# Shaping a nanobody against YfdD

The nanobody covers a patch near the N terminus of YfdD, a UPF0223 protein from Bacilli. There, a loop bearing tyrosine and leucine side chains leads into a helix that offers both polar and hydrophobic groups.

Target sequence: MKENYNYPLDLSWSTTEMTEVLSFFNQVEKFYESKVEKEVFLESYNAFKKIVPSKMQEKQLGRDFELSSGYSLYHAVKEVKASGKRFVSADKA

Starting nanobody: QLQLVESGGGLVQAGGSMRLSCAASRNIADYSVGWHRQAPGKQRELVAKILGGYAAYADSVKGRFTISRDNTKNTVYLQMNSLKVEDTAVYYCAADLPYSSVEYWGQGTQVTVSS

Computed backbone of the complex, before any changes:
């Protein structure tokens, strides 16, 4: 449980919506720190997109998330979508 | 049934600080807890919300108010700094769970900020 992250949360989201956004953020953390299952990751991303359908809002959240965590939402989604593997993780540089 | 009891309200001068407490009758670690306020003649508004260790705030209180949770005491706090006369209101805590329509409310605590 990482209580030191200050994730970008919106007060206008319902408790259910906030939970789903956090679930997607946790999948992105898992992508960088270990690995994710492609189908589960993309399901959480799709739920997130229903709450944040605007690309502009998604980009702003991605910037704030990266400032807090060091992880890129955009990069994670791009890599998982492009992968043919069931389990996907961030490339070691 | 979850019961919530607010405490810590009272009279404070503008620029001062005050901490509100919301004590729960049982474990609330899985609950979202929000602080709402209602000023005279105005609609009730949500000013801060915590879910797990993550918090969000209304623009009118950002940088001045901090919501926090102590799960060992089943208590949620609202630390209010740099108080303004406009912060005068009855403050309520409310709790709910994801995917549930049930909300639990406290009876409120009065905060009065004098100039």
């Amino acid at each position: 449980m990482k209580e030191n992250y200050n994730y970008p949360l919106d007060l206008s989201w319902s408790t259910t919506e906030m939970t789903e956004v956090l679930s997607f953020f946790n999948q992105v953390e898992k992508f960088y720190e270990s690995k994710v299952e492609k189908e589960v990751f993309l399901e959480s991303y799709n739920a997130f997109k229903k709450i944040v359908p605007s690309k502009m809002q998604e980009k702003q959240l991605g910037r704030d998330f990266e400032l807090s965590s060091g992880y890129s939402l955009y990069h994670a989604v791009k890599e998982v979508k492009a992968s043919g593997k069931r389990f996907v993780s961030a490339d070691k540089a | 049934q979850l019961q919530l009891v607010e405490s810590g309200g009272g009279l404070v001068q503008a620029g001062g600080s005050m901490r509100l407490s919301c004590a729960a009758s049982r474990n609330i670690a899985d609950y979202s807890v929000g602080w709402h306020r209602q000023a005279p003649g105005k609609q009730r508004e949500l000013v801060a919300k915590i879910l797990g260790g993550y918090a969000a705030y209304a623009d009118s209180v950002k940088g001045r108010f901090t919501i926090s949770r102590d799960n060992t005491k089943n208590t949620v706090y609202l630390q209010m700094n740099s108080l303004k006369v406009e912060d005068t209101a009855v403050y309520y805590c409310a709790a709910d769970l994801p995917y549930s329509s049930v909300e639990y409310w406290g009876q409120g605590t009065q905060v009065t900020v004098s100039s």

Numbering is sequential along each chain and follows no antibody scheme. All structures and outcomes here are computed, and none has been checked by experiment.

At the start, the binder's S32 (CDR1), K49 (CDR2) and D96 (CDR3) all hydrogen-bond to target T15 in the helix. Other CDR2 residues and framework L46 cover the target's hydrophobic Y7, L9, L11, M18 and L22, while CDR3 reaches target T16, T19 and E20. Each round changes the best design so far, called the parent, and is compared with it.

## Round 1: L51I and A56V

What follows from reshaping two aliphatic side chains in CDR2?

Prediction: The modelled interaction gets stronger, and this variant becomes the parent. I51 keeps the leucine's contact with target M18 and trades T19 for L22. V56 retains target L9 and L11 and adds M18, which binder K49 now also touches. Fuller hydrophobic packing may outweigh the loss of binder S32's hydrogen bond to target T15.

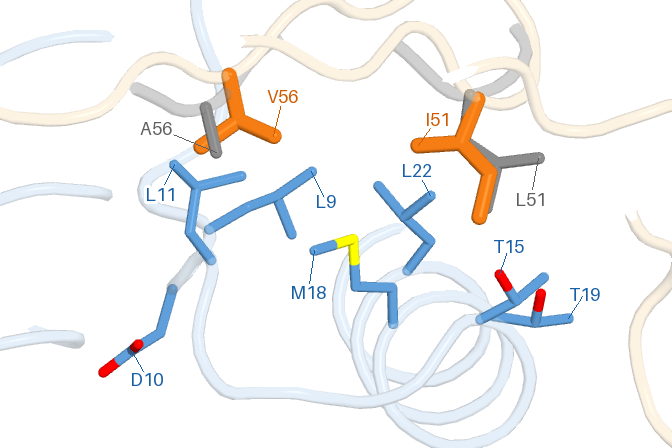
L51I and A56V, with old side chains gray and new ones orange, beside target residues in blue, including L9, L11, M18 and L22. The close-ups each come from a single predicted structure, whose polar contacts are dashed; the text follows the consensus of the predictions, so the two can differ.

## Round 2: D96N and Y99G

How does CDR3 respond to losing a charge and an aromatic ring?

Prediction: The calculation strongly disfavors the pair. In the parent, D96 hydrogen-bonds to target T15, while Y99 lies against target T16 and E20 and hydrogen-bonds to both. The variant has no reliable placement, so its contacts are unknown, although glycine clearly cannot supply a ring's packing surface.

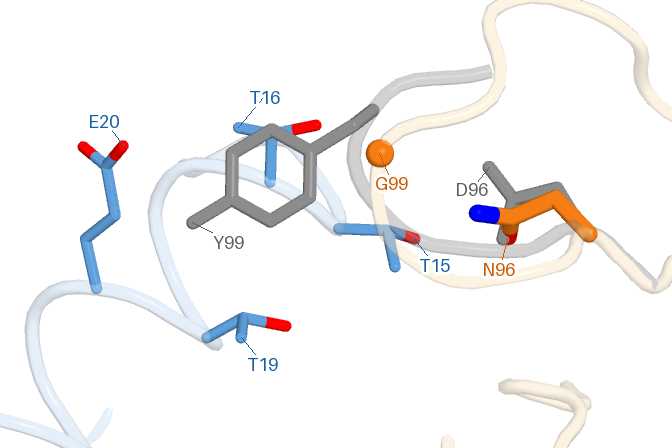
D96N and Y99G, overlaid on the parent's pose, near target T15, T16 and E20.

## Round 3: V56W and P98L

What does extra bulk in CDR2 and CDR3 do?

Prediction: It is expected to diminish binding sharply. V56 had nestled against target L9, L11 and M18, and P98 against T15 and T19. No trustworthy arrangement emerges afterward. Tryptophan may crowd the patch, or CDR3 may need proline's rigidity.

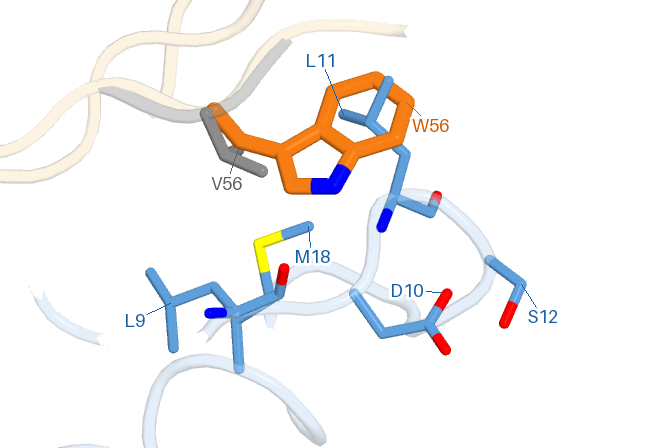
V56W, superimposed on the parent's pose, beside target L9, L11 and M18.

## Round 4: I51T and Y99R

How do a polar threonine in CDR2 and a charged arginine in CDR3 fare?

Prediction: The modelled interaction gets much weaker. The changes replace I51, which touches target M18 and L22, and Y99, which covers target T16 and E20. Arginine might in principle pair with that glutamate, but the resulting complex is too uncertain to interpret.

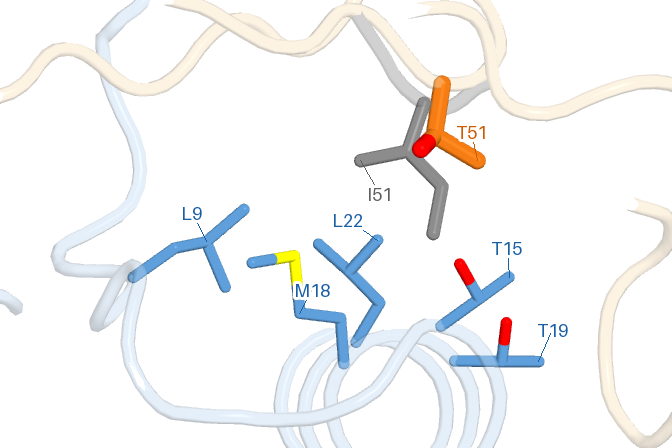
I51T, laid onto the parent's pose, near target M18 and L22.

## Round 5: Y54K and A58N

What happens when CDR2 presents lysine and asparagine to the target's loop?

Prediction: The pair is heavily disfavored by the calculation. Y54 touches target Y7 and L22, whereas K54 keeps only Y7. N58 meets target L11 more fully than alanine does, but binder V56 loses target M18. Polar groups are plausibly a poor match for this greasy surface.

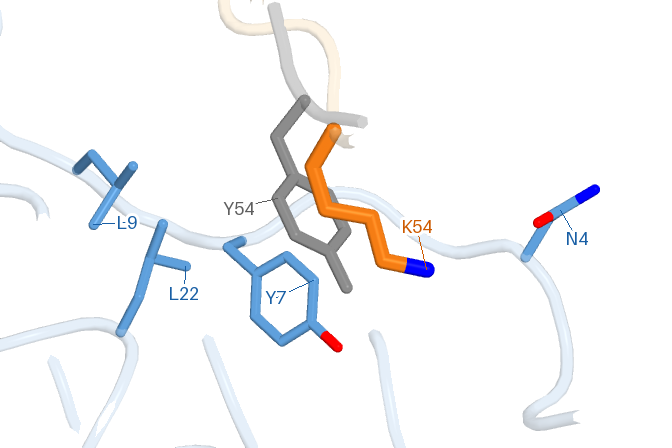
Y54K beside target Y7, L9 and L22.

## Round 6: G52Y and G53S

What comes of giving side chains to two adjacent CDR2 glycines?

Prediction: The changes are predicted to boost binding, and both are carried forward. Neither glycine has a consistent target contact. Y52 now rests against target M1, S53 grazes target E3, and binder S32 regains its hydrogen bond to target T15. Added contact surface or a less flexible loop could be responsible.

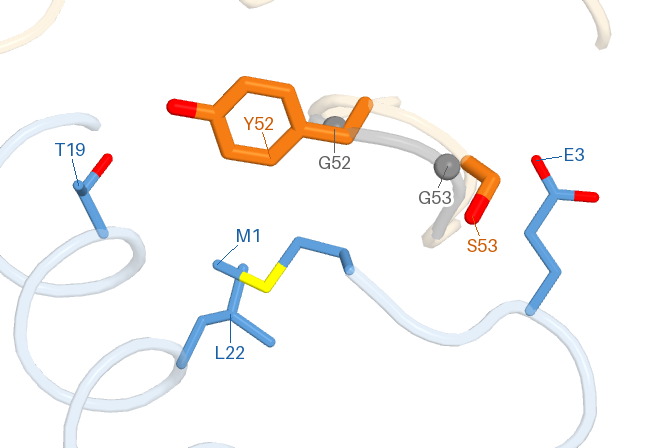
G52Y and G53S with target M1, E3, T19 and L22.

## Round 7: K49S and P98S

How does serine serve at two positions facing the target's helix?

Prediction: Computed binding falls steeply. In the parent, K49 hydrogen-bonds to target T15 and leans on M18, while P98 covers target T15 and T19. The variant cannot be placed with confidence. Serine is probably too short to do lysine's two jobs, though losing proline may matter as much.

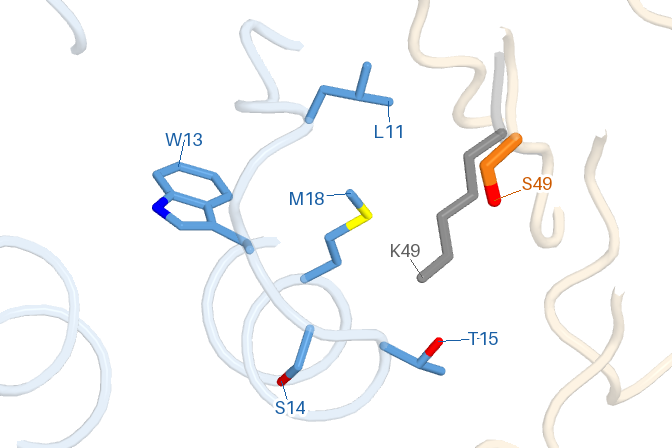
K49S, overlaid on the parent's pose, near target W13, T15 and M18.

## Round 8: S32G and Y54L

What is the effect of glycine in CDR1 together with leucine in CDR2?

Prediction: The calculation favors this variant, making it the new parent. L54 keeps target Y7 and L22 and adds L9, giving up a hydrogen bond that Y54 makes to the backbone of target K2. G32 loses serine's hydrogen bond to target T15 and only brushes it. A better hydrophobic fit may repay both lost bonds, but neither change is tested alone.

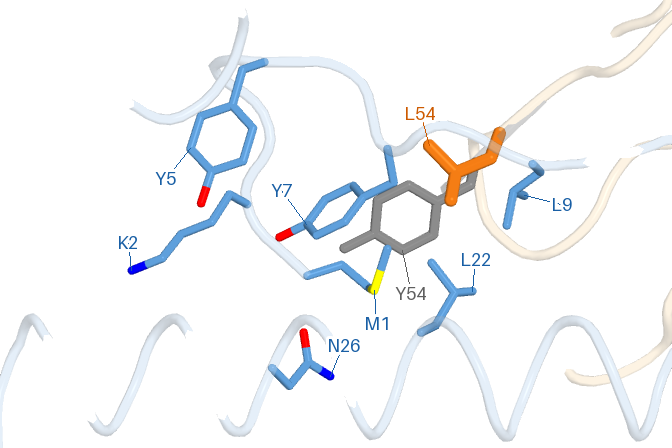
Y54L among target K2, Y7, L9 and L22.

## Round 9: Y57I and P98H

How does the design take to isoleucine in CDR2 and histidine in CDR3?

Prediction: The modelled interaction becomes far weaker. Y57 only skims target L11, whereas P98 sits against target T15 and T19. That makes the proline change the likelier cause, but the new geometry is too doubtful to confirm it.

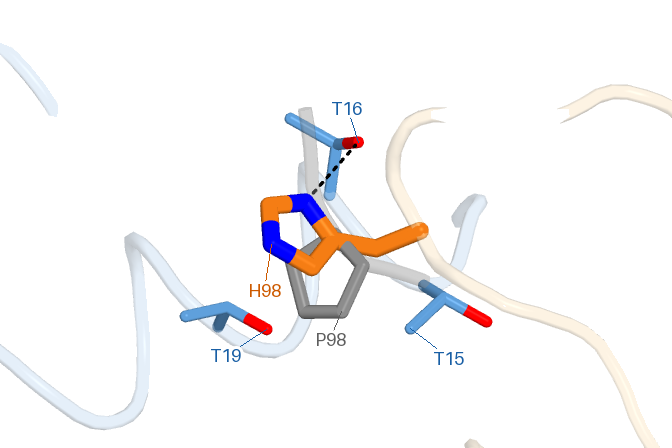
P98H beside target T15, T16 and T19.

## Round 10: Y52S and Y99G

What if two binder tyrosines give way to small residues?

Prediction: This is expected to diminish binding greatly. Y52 lies against target L22 in the current parent, and S52 finds no lasting contact. G99 preserves the backbone hydrogen bond to target T16 but loses the packing against T16 and E20, suggesting that the ring contributes something the backbone cannot.

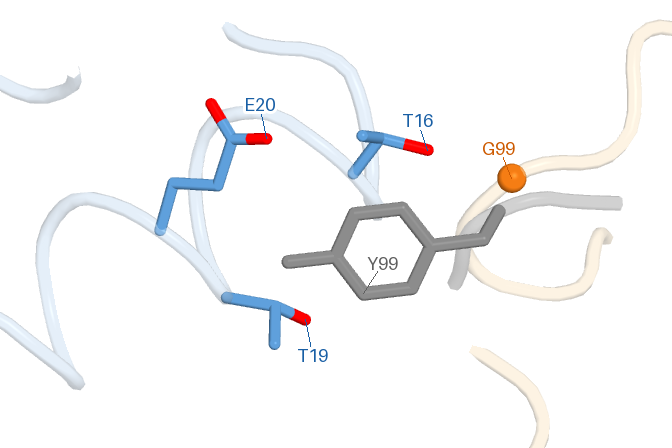
Y99G near target T16, T19 and E20.

## Round 11: L54Y and V56A

What results from returning two CDR2 positions to their starting residues?

Prediction: The reversal is disfavored by the calculation. Y54 picks up target Y5 but drops L9, and binder Y52 loses target L22. A56 touches target L9 and L11 just as valine does. The contacts therefore point toward position 54, without ruling out a cost from the smaller alanine.

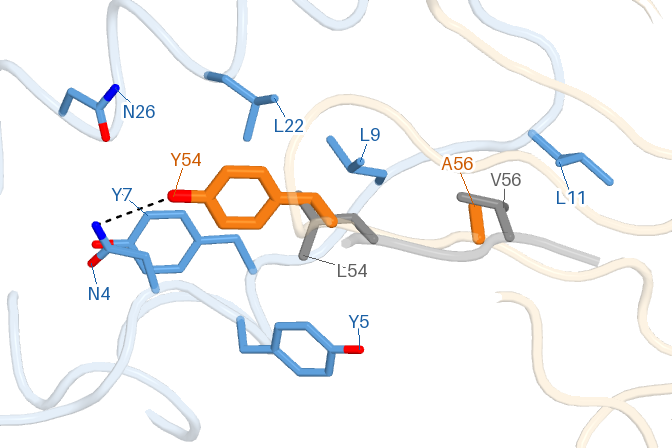
L54Y and V56A with target Y5, Y7, L9, L11 and L22.

## Round 12: G32A and Y99G

Where does the balance fall when CDR1 gains a methyl group and CDR3 sheds a ring?

Prediction: Modelled binding is much weaker. A32 makes fuller contact with target T15 than glycine does, and binder D96 adds packing there too. G99 again keeps its backbone hydrogen bond while ceasing to cover target T16 and E20. That loss, shared with round 10, is the probable cause.

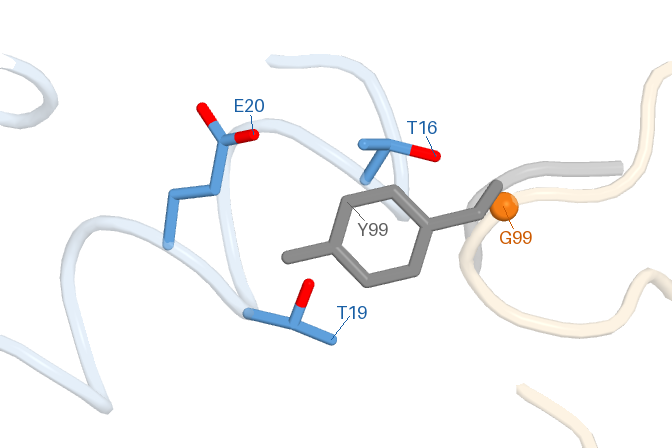
Y99G facing target T16, T19 and E20.

## Round 13: V56I and P98L

How does a modest enlargement in CDR2 combine with leucine in CDR3?

Prediction: The calculation disfavors the combination by a wide margin. The parent's V56 meets target L9 and L11, and its P98 meets T15 and T19, but the variant settles into no dependable pose. P98L has now fared badly beside both a drastic and a mild partner, which casts suspicion on it.

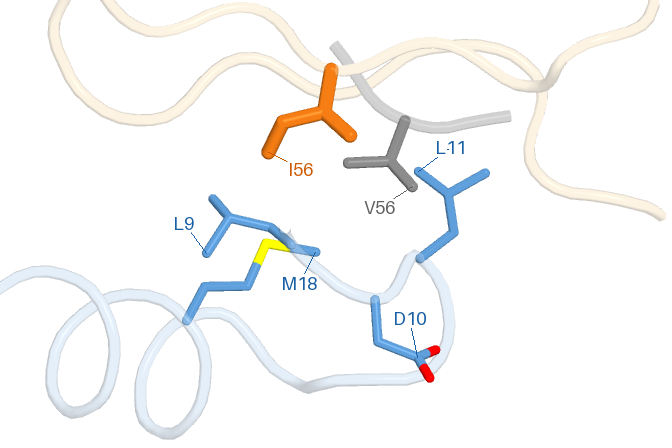
V56I beside target L9, L11 and M18.

## Round 14: Y57T and D96P

What do threonine in CDR2 and another proline in CDR3 bring?

Prediction: They are predicted to diminish binding severely. Y57 has only a glancing contact with target L11, but D96 hydrogen-bonds to target T15. Proline's side chain cannot form that bond and might distort the loop. With the variant's position unresolved, this remains an inference.

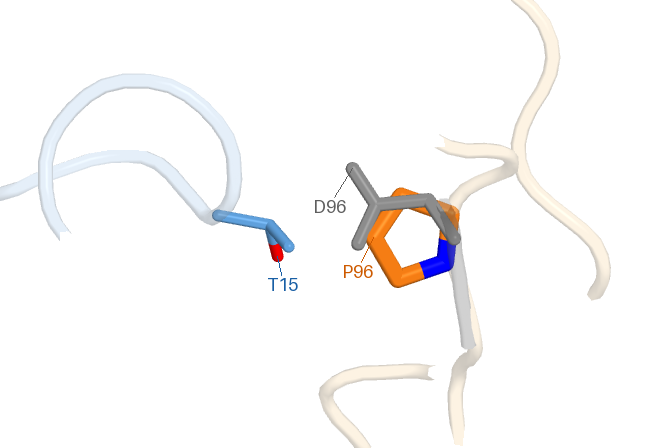
D96P, superimposed on the parent's pose, next to target T15.

## Round 15: V56G and A58D

How are glycine and aspartate received beside the leucines of the target's loop?

Prediction: The modelled interaction weakens greatly. V56 packs against target L9 and L11, which G56 hardly reaches. D58, like alanine, merely grazes target L11. The variant likely suffers from lost hydrophobic cover, and perhaps from a charge beside a nonpolar surface.

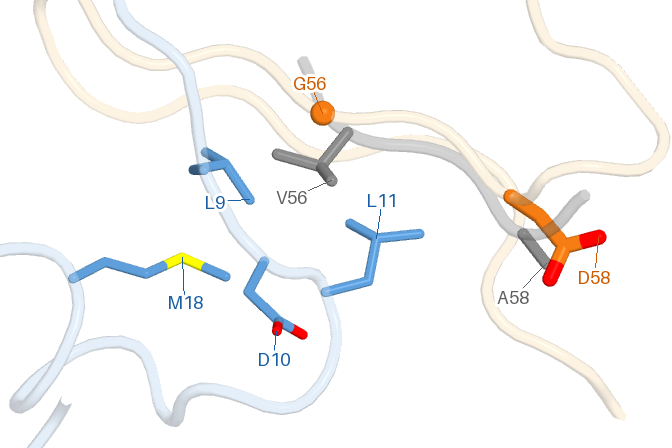
V56G and A58D near target L9, D10 and L11.

## Round 16: L97Y and P98F

What happens with two more aromatic rings in CDR3?

Prediction: They are strongly disfavored by the calculation. L97 brushes target T15, and Y97 only brushes T15 and T16. F98 keeps target T15 but loses proline's contact with T19, while binder Y52 parts from target L22. A new hydrogen bond from binder D96 to the backbone of target T15 apparently cannot compensate.

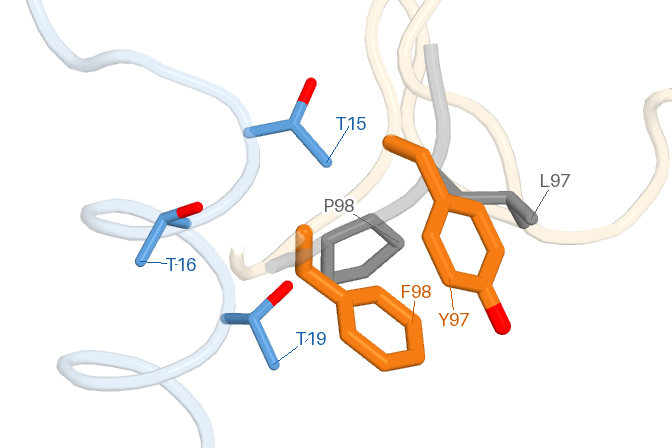
L97Y and P98F with target T15, T16 and T19.

## Round 17: L54Y and Y99W

How do tyrosine in CDR2 and a larger ring in CDR3 compare with the parent?

Prediction: The pair is expected to diminish binding. W99 reproduces tyrosine's contacts with target T16 and E20, including the backbone hydrogen bond. Y54 lacks leucine's contact with target L9, and binder Y52 loses target L22. The echo of round 11 suggests that the cost lies at position 54.

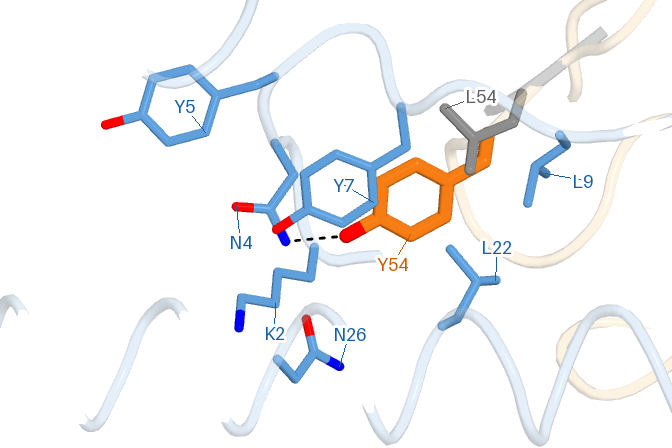
L54Y among target Y5, Y7, L9 and L22.

## Round 18: L54F and E103P

What about phenylalanine in CDR2, paired with proline late in CDR3?

Prediction: The modelled interaction gets weaker. F54 keeps target Y7 and L22 and gains M1 and K2, but it too misses L9. Binder position 103 makes no regular target contact before or after. Leucine's branched shape may suit this site better than a flat ring, though an indirect effect of proline is possible.

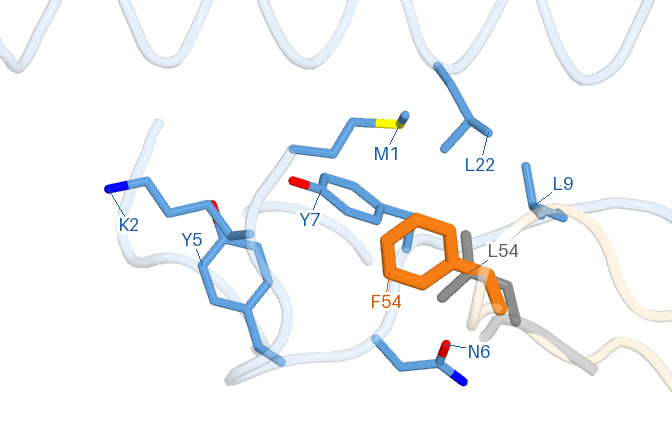
L54F beside target M1, K2, Y7, L9 and L22.

## Round 19: L54G and V56L

What follows when bulk shifts from one CDR2 position to another?

Prediction: Computed binding drops sharply, and the parent stays. L56 retains valine's contacts with target L9 and L11 and adds M18. G54, however, scarcely reaches target Y7, L9 and L22, and binder Y52 shifts from target L22 to T19. Extra packing nearby seems unable to replace the missing L54.

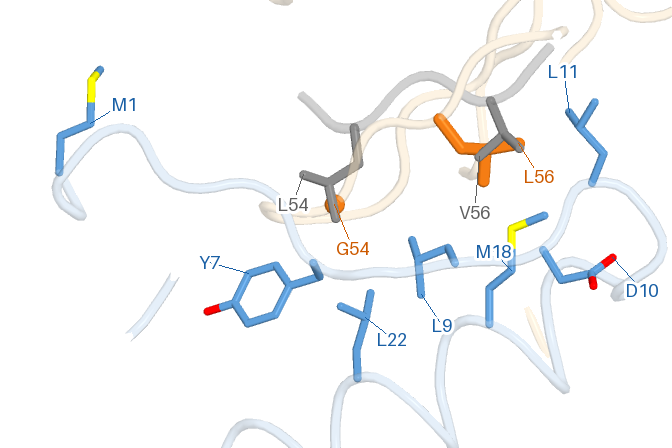
L54G and V56L with target Y7, L9, L11, M18 and L22.

## The resulting design: S32G, L51I, G52Y, G53S, Y54L and A56V

The best design overall is the one from round 8, which also carries the changes of rounds 1 and 6. The calculation favors it far above the starting nanobody and models its interface with confidence.

Final nanobody: QLQLVESGGGLVQAGGSMRLSCAASRNIADYGVGWHRQAPGKQRELVAKIIYSLAVYADSVKGRFTISRDNTKNTVYLQMNSLKVEDTAVYYCAADLPYSSVEYWGQGTQVTVSS

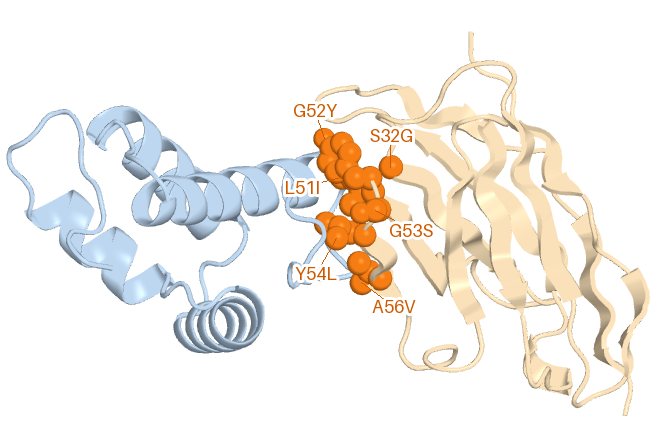
The whole final complex, with the target pale blue, the binder pale orange and side chains that differ from the start as orange spheres.

## What YfdD wants from a binder

Because every change comes with a partner, preferences at single positions are inferences.

Over the target's hydrophobic patch, the predictions favor medium-sized aliphatic side chains: binder L54 against target Y7, L9 and L22, binder V56 against target L9 and L11, and binder I51 against target M18. The binder's L46 and Y52 extend this cover to target L11 and L22, respectively.

Along the helix, the predictions favor keeping binder K49 and D96 as hydrogen-bond partners for target T15, whereas the bond from binder S32 appears dispensable. They also favor the compact binder P98 against target T15 and T19, and an aromatic ring at binder position 99 over target T16 and E20, with tyrosine the best supported.

The disfavored variants suggest what to avoid in the binder: glycine at 54, 56 or 99, lysine or an aromatic ring in place of L54, polar replacements at 51 or 58, and the loss of K49, D96 or P98.